# Reshaping a minibinder for short-chain dehydrogenase reductase 3c-like

The binder covers a surface made of an exposed β-strand edge, flanked by helices with hydrophobic patches and charged rims. This surface belongs to short-chain dehydrogenase reductase 3c-like, from flowering plants (Mesangiospermae). All structures and binding effects here are computed, and none is measured.

Target sequence: MSKPRRLHGKVALITGAASGIGEETARLFAANGAYVVVADIDDELGRKVAASIGIDQASFHHCDVRDEKQVEEMVSYTVEKHGRLDILFSNAGIMGSLASILSLGISDFDDVFATNVRGVVGTIKHGARAMVEKNIRGSIICTTSISAMIGGGEVEQLKANVTS

Starting binder, 69 residues: SITPEDILDLVEENLEEEPEPGEVPVYVLDVDASAPGLQPAAISRFVAVPDPDDPDGNELVFRRVPVPR

The predicted pose of the binder on its target:
């Protein structure tokens, strides 16, 4: 008897899915029977990932999670197309360009941090709202990596890497 | 390090729990805070619920809850 697929029939929306752990997770979820919406700002890489998974199990949707309108559109698209949203993996890069963050003044640094954190929070809020409104018992997983850009020692490390 | 299998395990854990109707479980993985090299970071768990003080039901409140063992 074949082993049951762990995510059979589930619809997953993954942000930051064009590369890295987002891409690897998209492939693993699809291999376990989920339909995966591959969301990313990088159209070329994102479309390639979705195509390599296959049109029966994945599609690409452009989304810059720092733009709340695009986040809302991404979630609405998923729910309208599939009638459900079971899994949200919020993995889009709030990392941004660390080199450009290090070149900011202190006051601008606070503004950039708030904007990047807002992008992650907005993704979770719109996803959770859609799950509640559709009475979906869904699951949200969020990775955050912003701590490295705020920590004193790690900021000094990243500054040195940029200048070399 | 956080792997795709770790993400899958957490997703399954959330889906196997039976939260109260209208509640959405959220895991937050802080992968950059604890050590060099993407070591496991603090795991926080929340439940998203409609804000009881919002009569239109448009706002959410995120309550911190214990992480299951």
């Amino acid at each position: 008897m074949s082993k049951p697929r762990r995510l059979h029939g589930k619809v997953a929306l993954i942000t930051g899915a064009a590369s890295g752990i987002g891409e690897e997770t998209a492939r693993l979820f699809a291999a376990n029977g989920a339909y995966v919406v591959v969301a990313d700002i990088d159209d070329e890489l994102g479309r390639k990932v979705a195509a390599s998974i296959g049109i029966d199990q994945a599609s690409f949707h452009h989304c810059d999670v720092r733009d709340e309108k695009q986040v809302e559109e991404m979630v609405s698209y998923t729910v309208e197309k599939h009638g459900r949203l079971d899994i949200l993996f919020s993995n889009a890069g709030i990392m941004g360009s660390l080199a450009s963050i290090l070149s900011l003044g202190i006051s601008d640094f606070d503004d950039v941090f708030a904007t990047n954190v807002r992008g992650v929070v907005g993704t979770i809020k719109h996803g959770a709202r859609a799950m509640v409104e559709k009475n979906i018992r869904g699951s949200i997983i969020c990775t955050t990596s912003i701590s490295a850009m705020i920590g004193g020692g790690e900021v000094e490390q990243l500054k040195a890497n940029v200048t070399s | 390090s956080i792997t795709p299998e770790d993400i899958l395990d957490l997703v399954e854990e959330n889906l196997e729990e039976e939260p109260e109707p209208g509640e959405v479980p959220v895991y937050v993985l802080d992968v950059d805070a604890s050590a060099p090299g993407l070591q496991p970071a603090a795991i926080s768990r929340f439940v998203a619920v409609p804000d009881p003080d919002d009569p239109d039901g448009n706002e959410l409140v995120f309550r911190r809850v214990p992480v299951p063992r």

The binder's first helix lays P4, I7, L8 and V11 against a patch that includes target T25, L28, F29 and I141. Its first strand pairs with the backbone of target I140, C142 and T144, while its third strand meets the target helix running through I124 and R129. Each candidate is made from the working design, the best so far, and compared with it. Residues belong to the binder unless marked as the target's.

## 1. Y27L and V28Y

In the first strand, Y27 forms backbone hydrogen bonds with target I140 and C142 and rests on target I141. V28 only grazes target C142 and T144.

Versus the working design, the pair is predicted to bind worse and is dropped. L27 keeps the tyrosine's contacts and Y28 meets target C142, but L29 loses target I141. The new shapes may disturb packing along the strand, though neither mutation can be singled out.

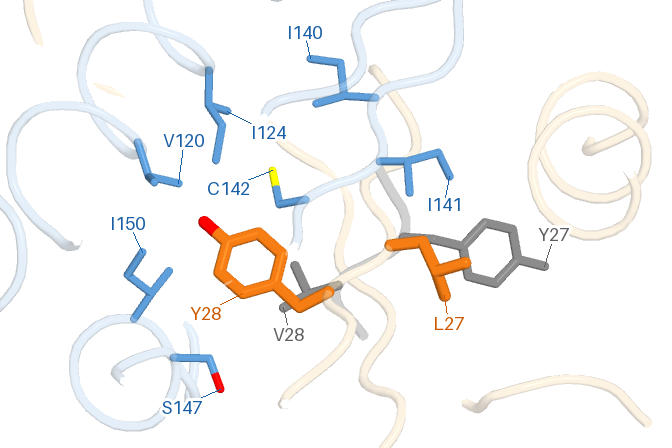
Y27L and V28Y near target I140, I141 and C142, with old side chains gray, new ones orange and target residues blue. In every panel, a dashed line is a polar contact in that particular model; the text follows the consensus of the predictions, so the two can differ.

## 2. L8M and D9P

Helix residue L8 nestles among target R6, L7, L28 and F29, and D9 forms a salt bridge with target R6.

The computed comparison comes out about even, so the working design stands. M8 keeps the leucine's partners and adds target N32, while P9 gives up the salt bridge. That bridge may be dispensable, or the flexible methionine may offset its loss.

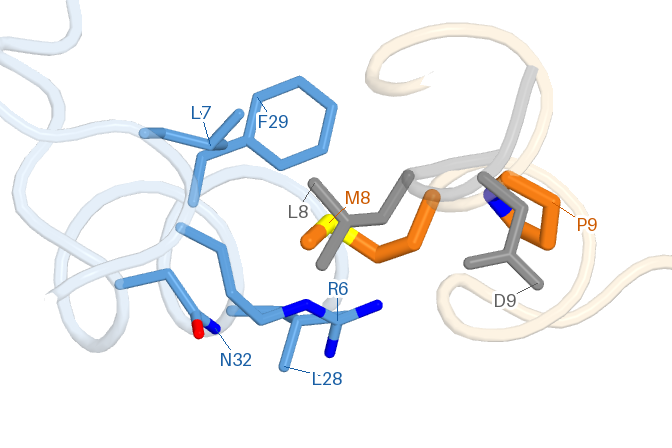
L8M and D9P beside target R6, L7, L28, F29 and N32.

## 3. A48E

A48, in the second strand, lightly brushes target A128.

The variant is expected to be less able to bind and is set aside. E48 gains no firmer hold there, and L29 loses target T143, although contacts appear elsewhere. A long, charged side chain may be hard to accommodate beside this nonpolar spot.

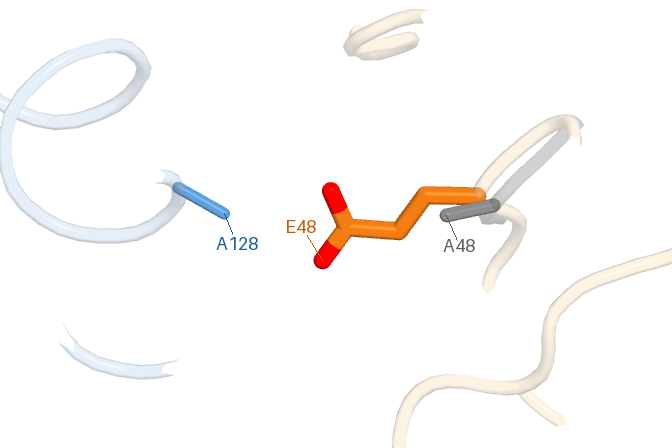
A48E near target A128, with the old binder superimposed on the new pose.

## 4. V26I

V26, in the first strand, lies against target I124 and I140.

The predicted effect on binding is favorable, and V26I enters the working design. I26 retains target I140 but not target I124, and D30 now rests against target S147. Isoleucine preserves the β-branching that suits a strand, and its extra carbon may improve the fit, though the contacts alone do not explain the gain.

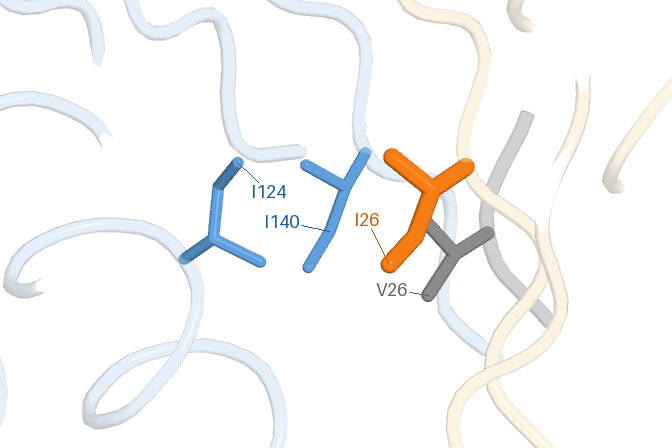
V26I beside target I124 and I140.

## 5. L60Q

In the working design, third-strand residue L60 leans on target A128.

Against that design, L60Q is predicted to bind worse, so leucine stays. Q60 leaves target A128 and makes only glancing contact with target T163. A polar amide is probably a poor substitute for leucine on this hydrophobic part of the helix.

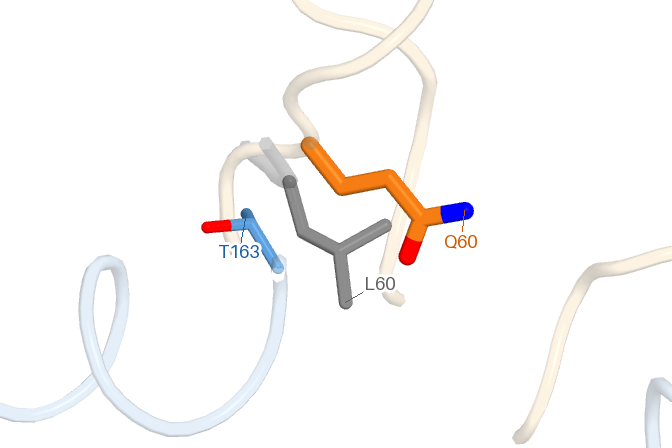
L60Q near target T163, with the old binder overlaid on the new pose.

## 6. P4R and L15I

At one end of the binder helix, P4 fits among target I21, E24, T25 and L28. At the other, L15 contacts target G138 and S139.

The comparison shows far worse predicted binding, and both mutations are discarded. R4 forms a salt bridge with target E24 but loses target I21 and T25, while I15 meets target K10. I7 also loses target T25 and I141, and N14 loses its hydrogen bond to target S139. New charge pairing apparently cannot make up for a less well seated helix.

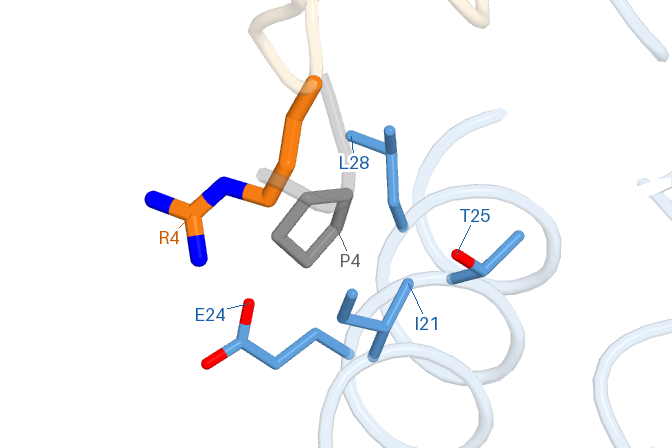
P4R among target I21, E24, T25 and L28.

## 7. I26W and A33V

I26 sits against target I140, whereas loop residue A33 has no lasting partner on the target.

This variant is expected to be less able to bind and is not kept. W26 moves to target V132 and N135 and hydrogen-bonds to the backbone of target G138, while V33 stays free. V24 loses target A128 and I140. The indole may be too large for the isoleucine's place, although A33V could contribute.

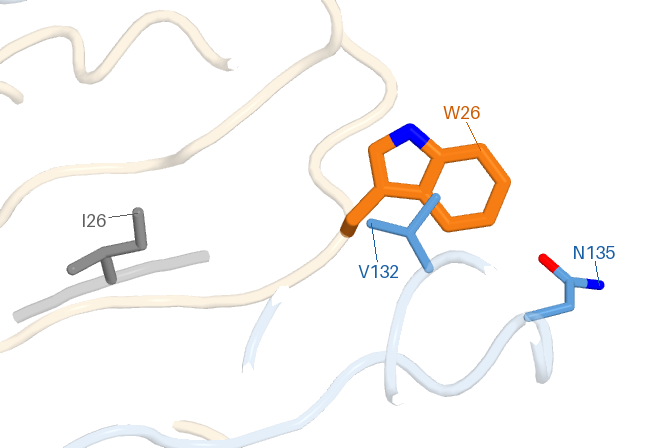
I26W near target V132 and N135, with the old binder superimposed on the new pose.

## 8. E12Y and P25H

Helix residue E12 lies along target R6 and forms a salt bridge with it. P25, in the first strand, makes a backbone hydrogen bond with target I140.

The predicted effect is strongly unfavorable, and the working design is retained. The variant cannot be placed reliably on the target, so no contacts are available to explain the result. Losing either the acidic charge or the proline's rigidity could matter.

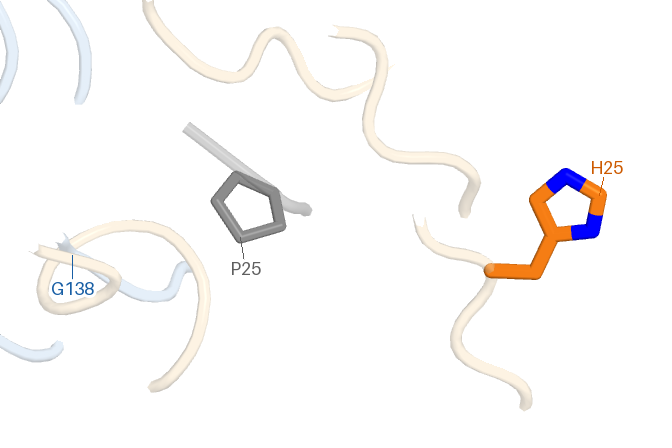
P25H near target G138, with the variant overlaid on the earlier design's pose.

## 9. F46L

F46, in the second strand, just skims target V155.

Relative to the working design, F46L binds worse in the prediction and is rejected. L46 brushes target L158, and D30 no longer rests against target S147. These small changes explain little, but the aromatic ring may help support the binder's own fold.

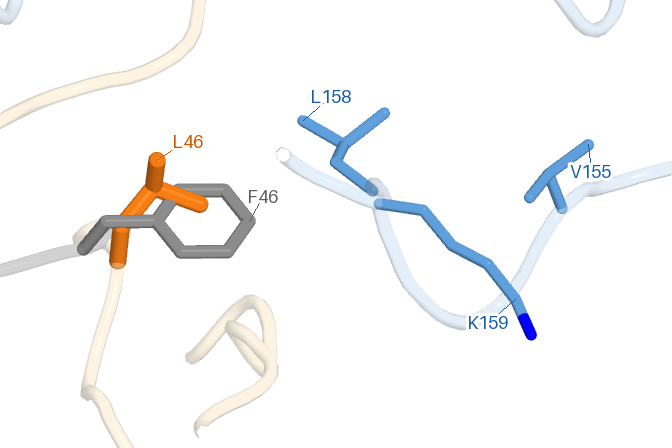
F46L near target V155, L158 and K159.

## 10. P4H and E12Y

P4 occupies the patch formed by target I21, E24, T25 and L28, while E12 pairs with target R6.

The comparison gives much weaker predicted binding, and neither mutation is kept. H4 hydrogen-bonds to target T25 and the backbone of target I21, and Y12 touches target R6 without a salt bridge. The binder moves, and I7 and N14 lose the same contacts as in candidate 6. This suggests that compact proline helps seat the helix, but E12Y also appears in candidate 8 and may share the cost.

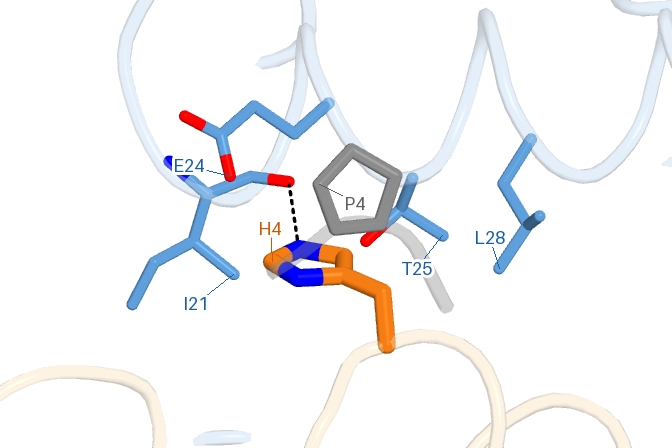
P4H among target I21, E24, T25 and L28.

## 11. V49E and N58R

V49, in the second strand, makes no consistent contact with the target. Loop residue N58 only just reaches target R129 and E133.

The variant is expected to be better able to bind, and both mutations join V26I in the working design. E49 remains unengaged, while R58 forms a salt bridge with target E133 and a backbone hydrogen bond with target R129. These plausibly outweigh repulsion between the two arginines, although N58R is not tested alone.

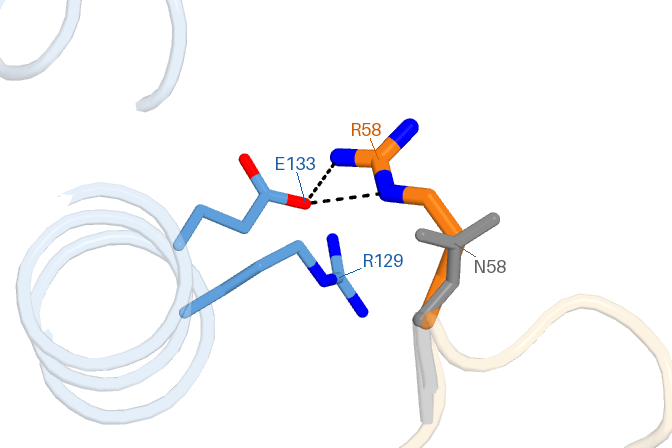
N58R beside target R129 and E133.

## 12. I26T

I26 still supplies a hydrophobic contact to target I140.

The computed effect on binding is strongly unfavorable, so isoleucine remains. The binder settles differently, T26 merely grazes target R137, and V24 loses target A128 and M131. Threonine is β-branched like valine and isoleucine but carries a hydroxyl, which suggests that this site needs nonpolar character as well as shape.

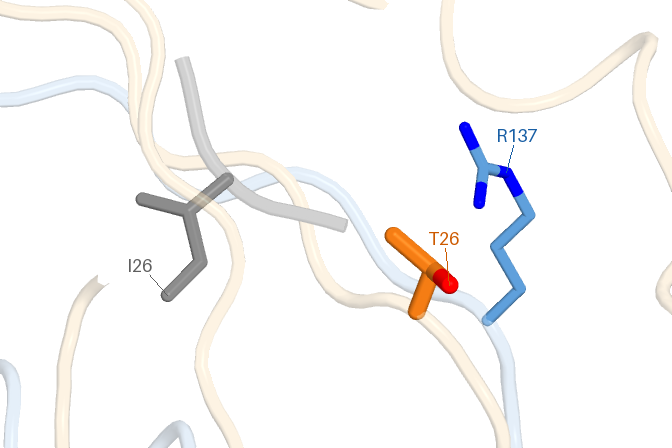
I26T near target R137, with the old binder superimposed on the new pose.

## 13. E23Q

E23 lies in the loop before the first strand, with no regular partner on the target.

Versus the working design, E23Q is predicted to bind about equally well and is not adopted. Q23 is likewise unengaged, while L38 gains target I94 and V24 loses target A128. The charge here seems to matter little.

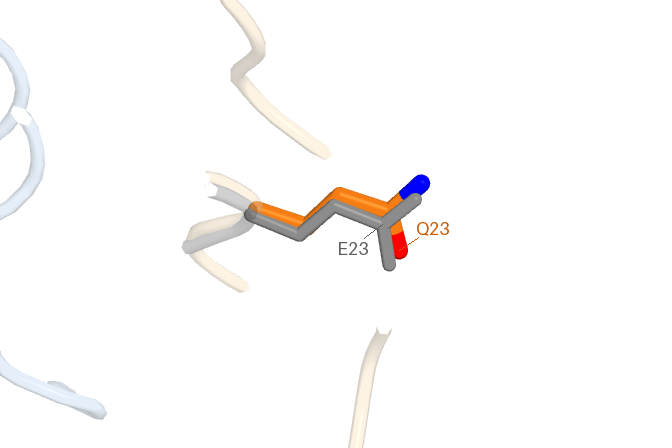
E23Q, with no target residue near enough to be drawn.

## 14. I7V and A41E

Helix residue I7 presses against target T25, F89 and I141. A41, in the second strand, makes no persistent contact.

The predicted comparison goes against the pair, which is dropped. V7 trades target I141 for target F29, L15 slips from target G138 and S139, and E41 finds no partner. Valine may be too short to span the target's helix and sheet, though an effect of the added charge cannot be excluded.

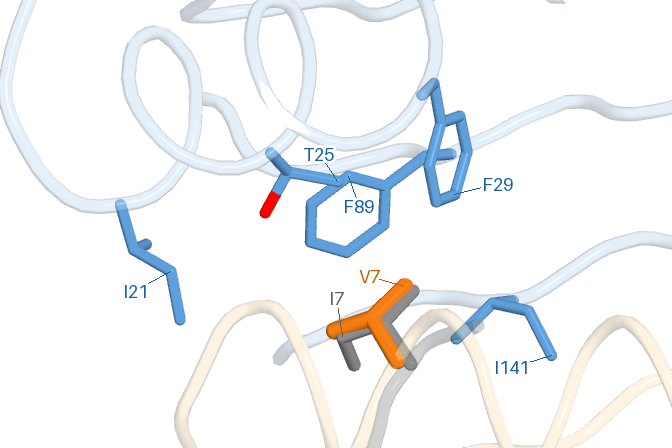
I7V among target I21, T25, F29, F89 and I141.

## 15. Y27W and L60K

Y27 pairs with the target strand and covers target I141, while L60 rests on target A128 and R129.

The variant is expected to be far less able to bind and is discarded. W27 preserves the tyrosine's contacts, but K60 leaves the helix for target A160 and V162. The binder is repositioned, and I7 loses target T25 and I141. Together with L60Q, this points toward the loss of leucine, although the bulkier tryptophan may add to the cost.

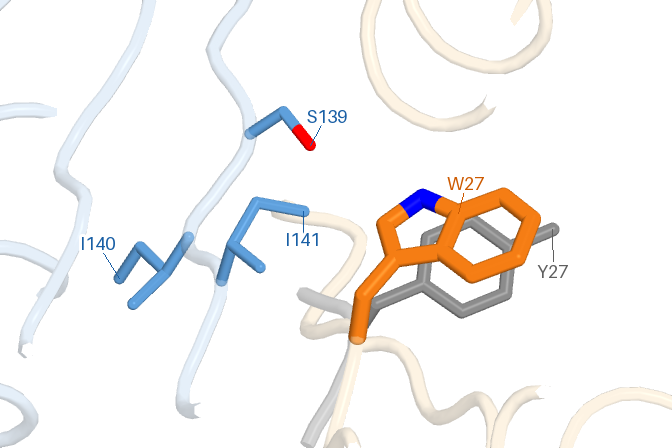
Y27W beside target S139, I140 and I141.

## 16. P19L and D30F

Loop residue P19 brushes target R137. D30, in the first strand, lies against target S147 and hydrogen-bonds to its backbone.

The predicted effect is roughly neutral, leaving the working design unchanged. L19 remains peripheral, and F30 rests on target T144. New nonpolar contact may compensate for the lost hydrogen bond.

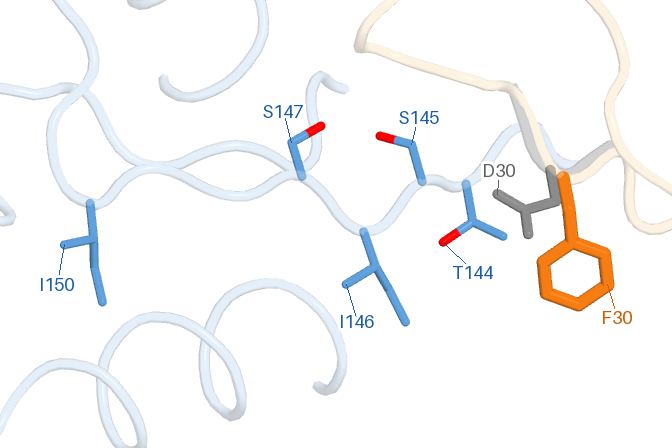
D30F near target T144, S145, I146, S147 and I150.

## 17. E5L and A33M

Helix residue E5 forms a salt bridge with target R6, and loop residue A33 now touches target G96.

Compared with the working design, the pair is predicted to bind about as well and is not carried forward. L5 only skims target R6 and L28, while M33 meets target M95. The bridge may be expendable because D9 and E12 also pair with that arginine.

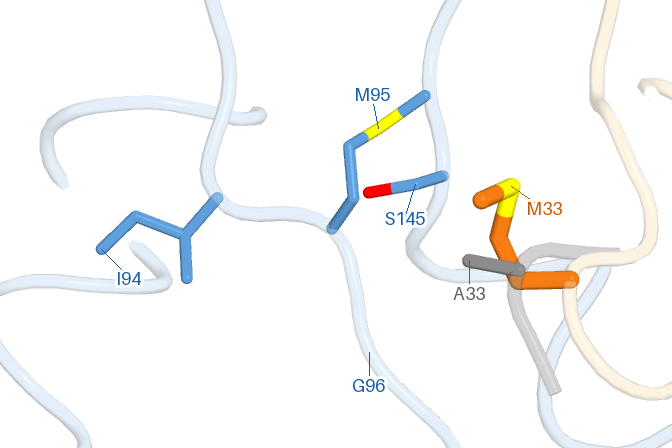
A33M near target I94, M95, G96 and S145.

## The resulting design and what the target favors

The best design overall is candidate 11, which carries V26I, V49E and N58R and is predicted to bind far better than the starting binder.

Final sequence: SITPEDILDLVEENLEEEPEPGEVPIYVLDVDASAPGLQPAAISRFVAEPDPDDPDGRELVFRRVPVPR

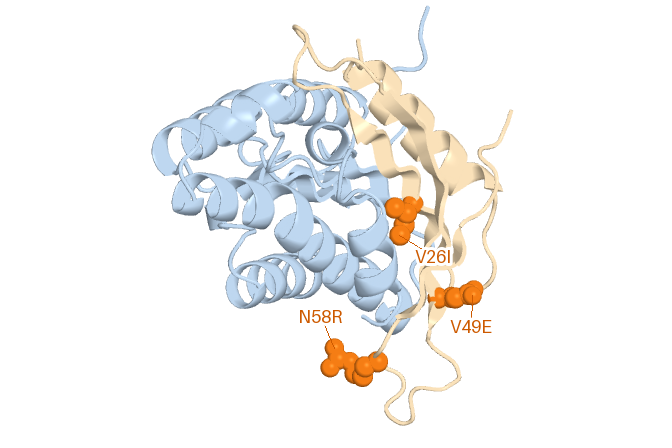
The whole final complex, with the target pale blue, the binder pale orange and the side chains changed by V26I, V49E and N58R as orange spheres.

The predictions favor a binder that pairs its first strand with target I140, C142 and T144 and covers the hydrophobic surface on either side. Position 26 prefers a medium-sized nonpolar side chain against target I140: isoleucine beats valine, and threonine fares far worse than isoleucine. Position 60 prefers leucine to glutamine beside target A128. Phenylalanine at 46 and alanine at 48 are also worth keeping despite their faint contacts.

Along the helix, the favored arrangement retains compact P4, hydrophobic I7, L8 and L15, and acidic E12 facing target R6, although the evidence comes from paired mutations. At the rim, R58 facing target E133 is favored in combination with E49. Positions 5, 9, 19, 23 and 30 appear more tolerant, as does methionine at 8 or 33.

The predictions argue against polar side chains at 26 and 60 and, less certainly, bulky ones at 4 and 26. They also discourage gaining a salt bridge or hydrogen bond at the expense of the helix's hydrophobic fit.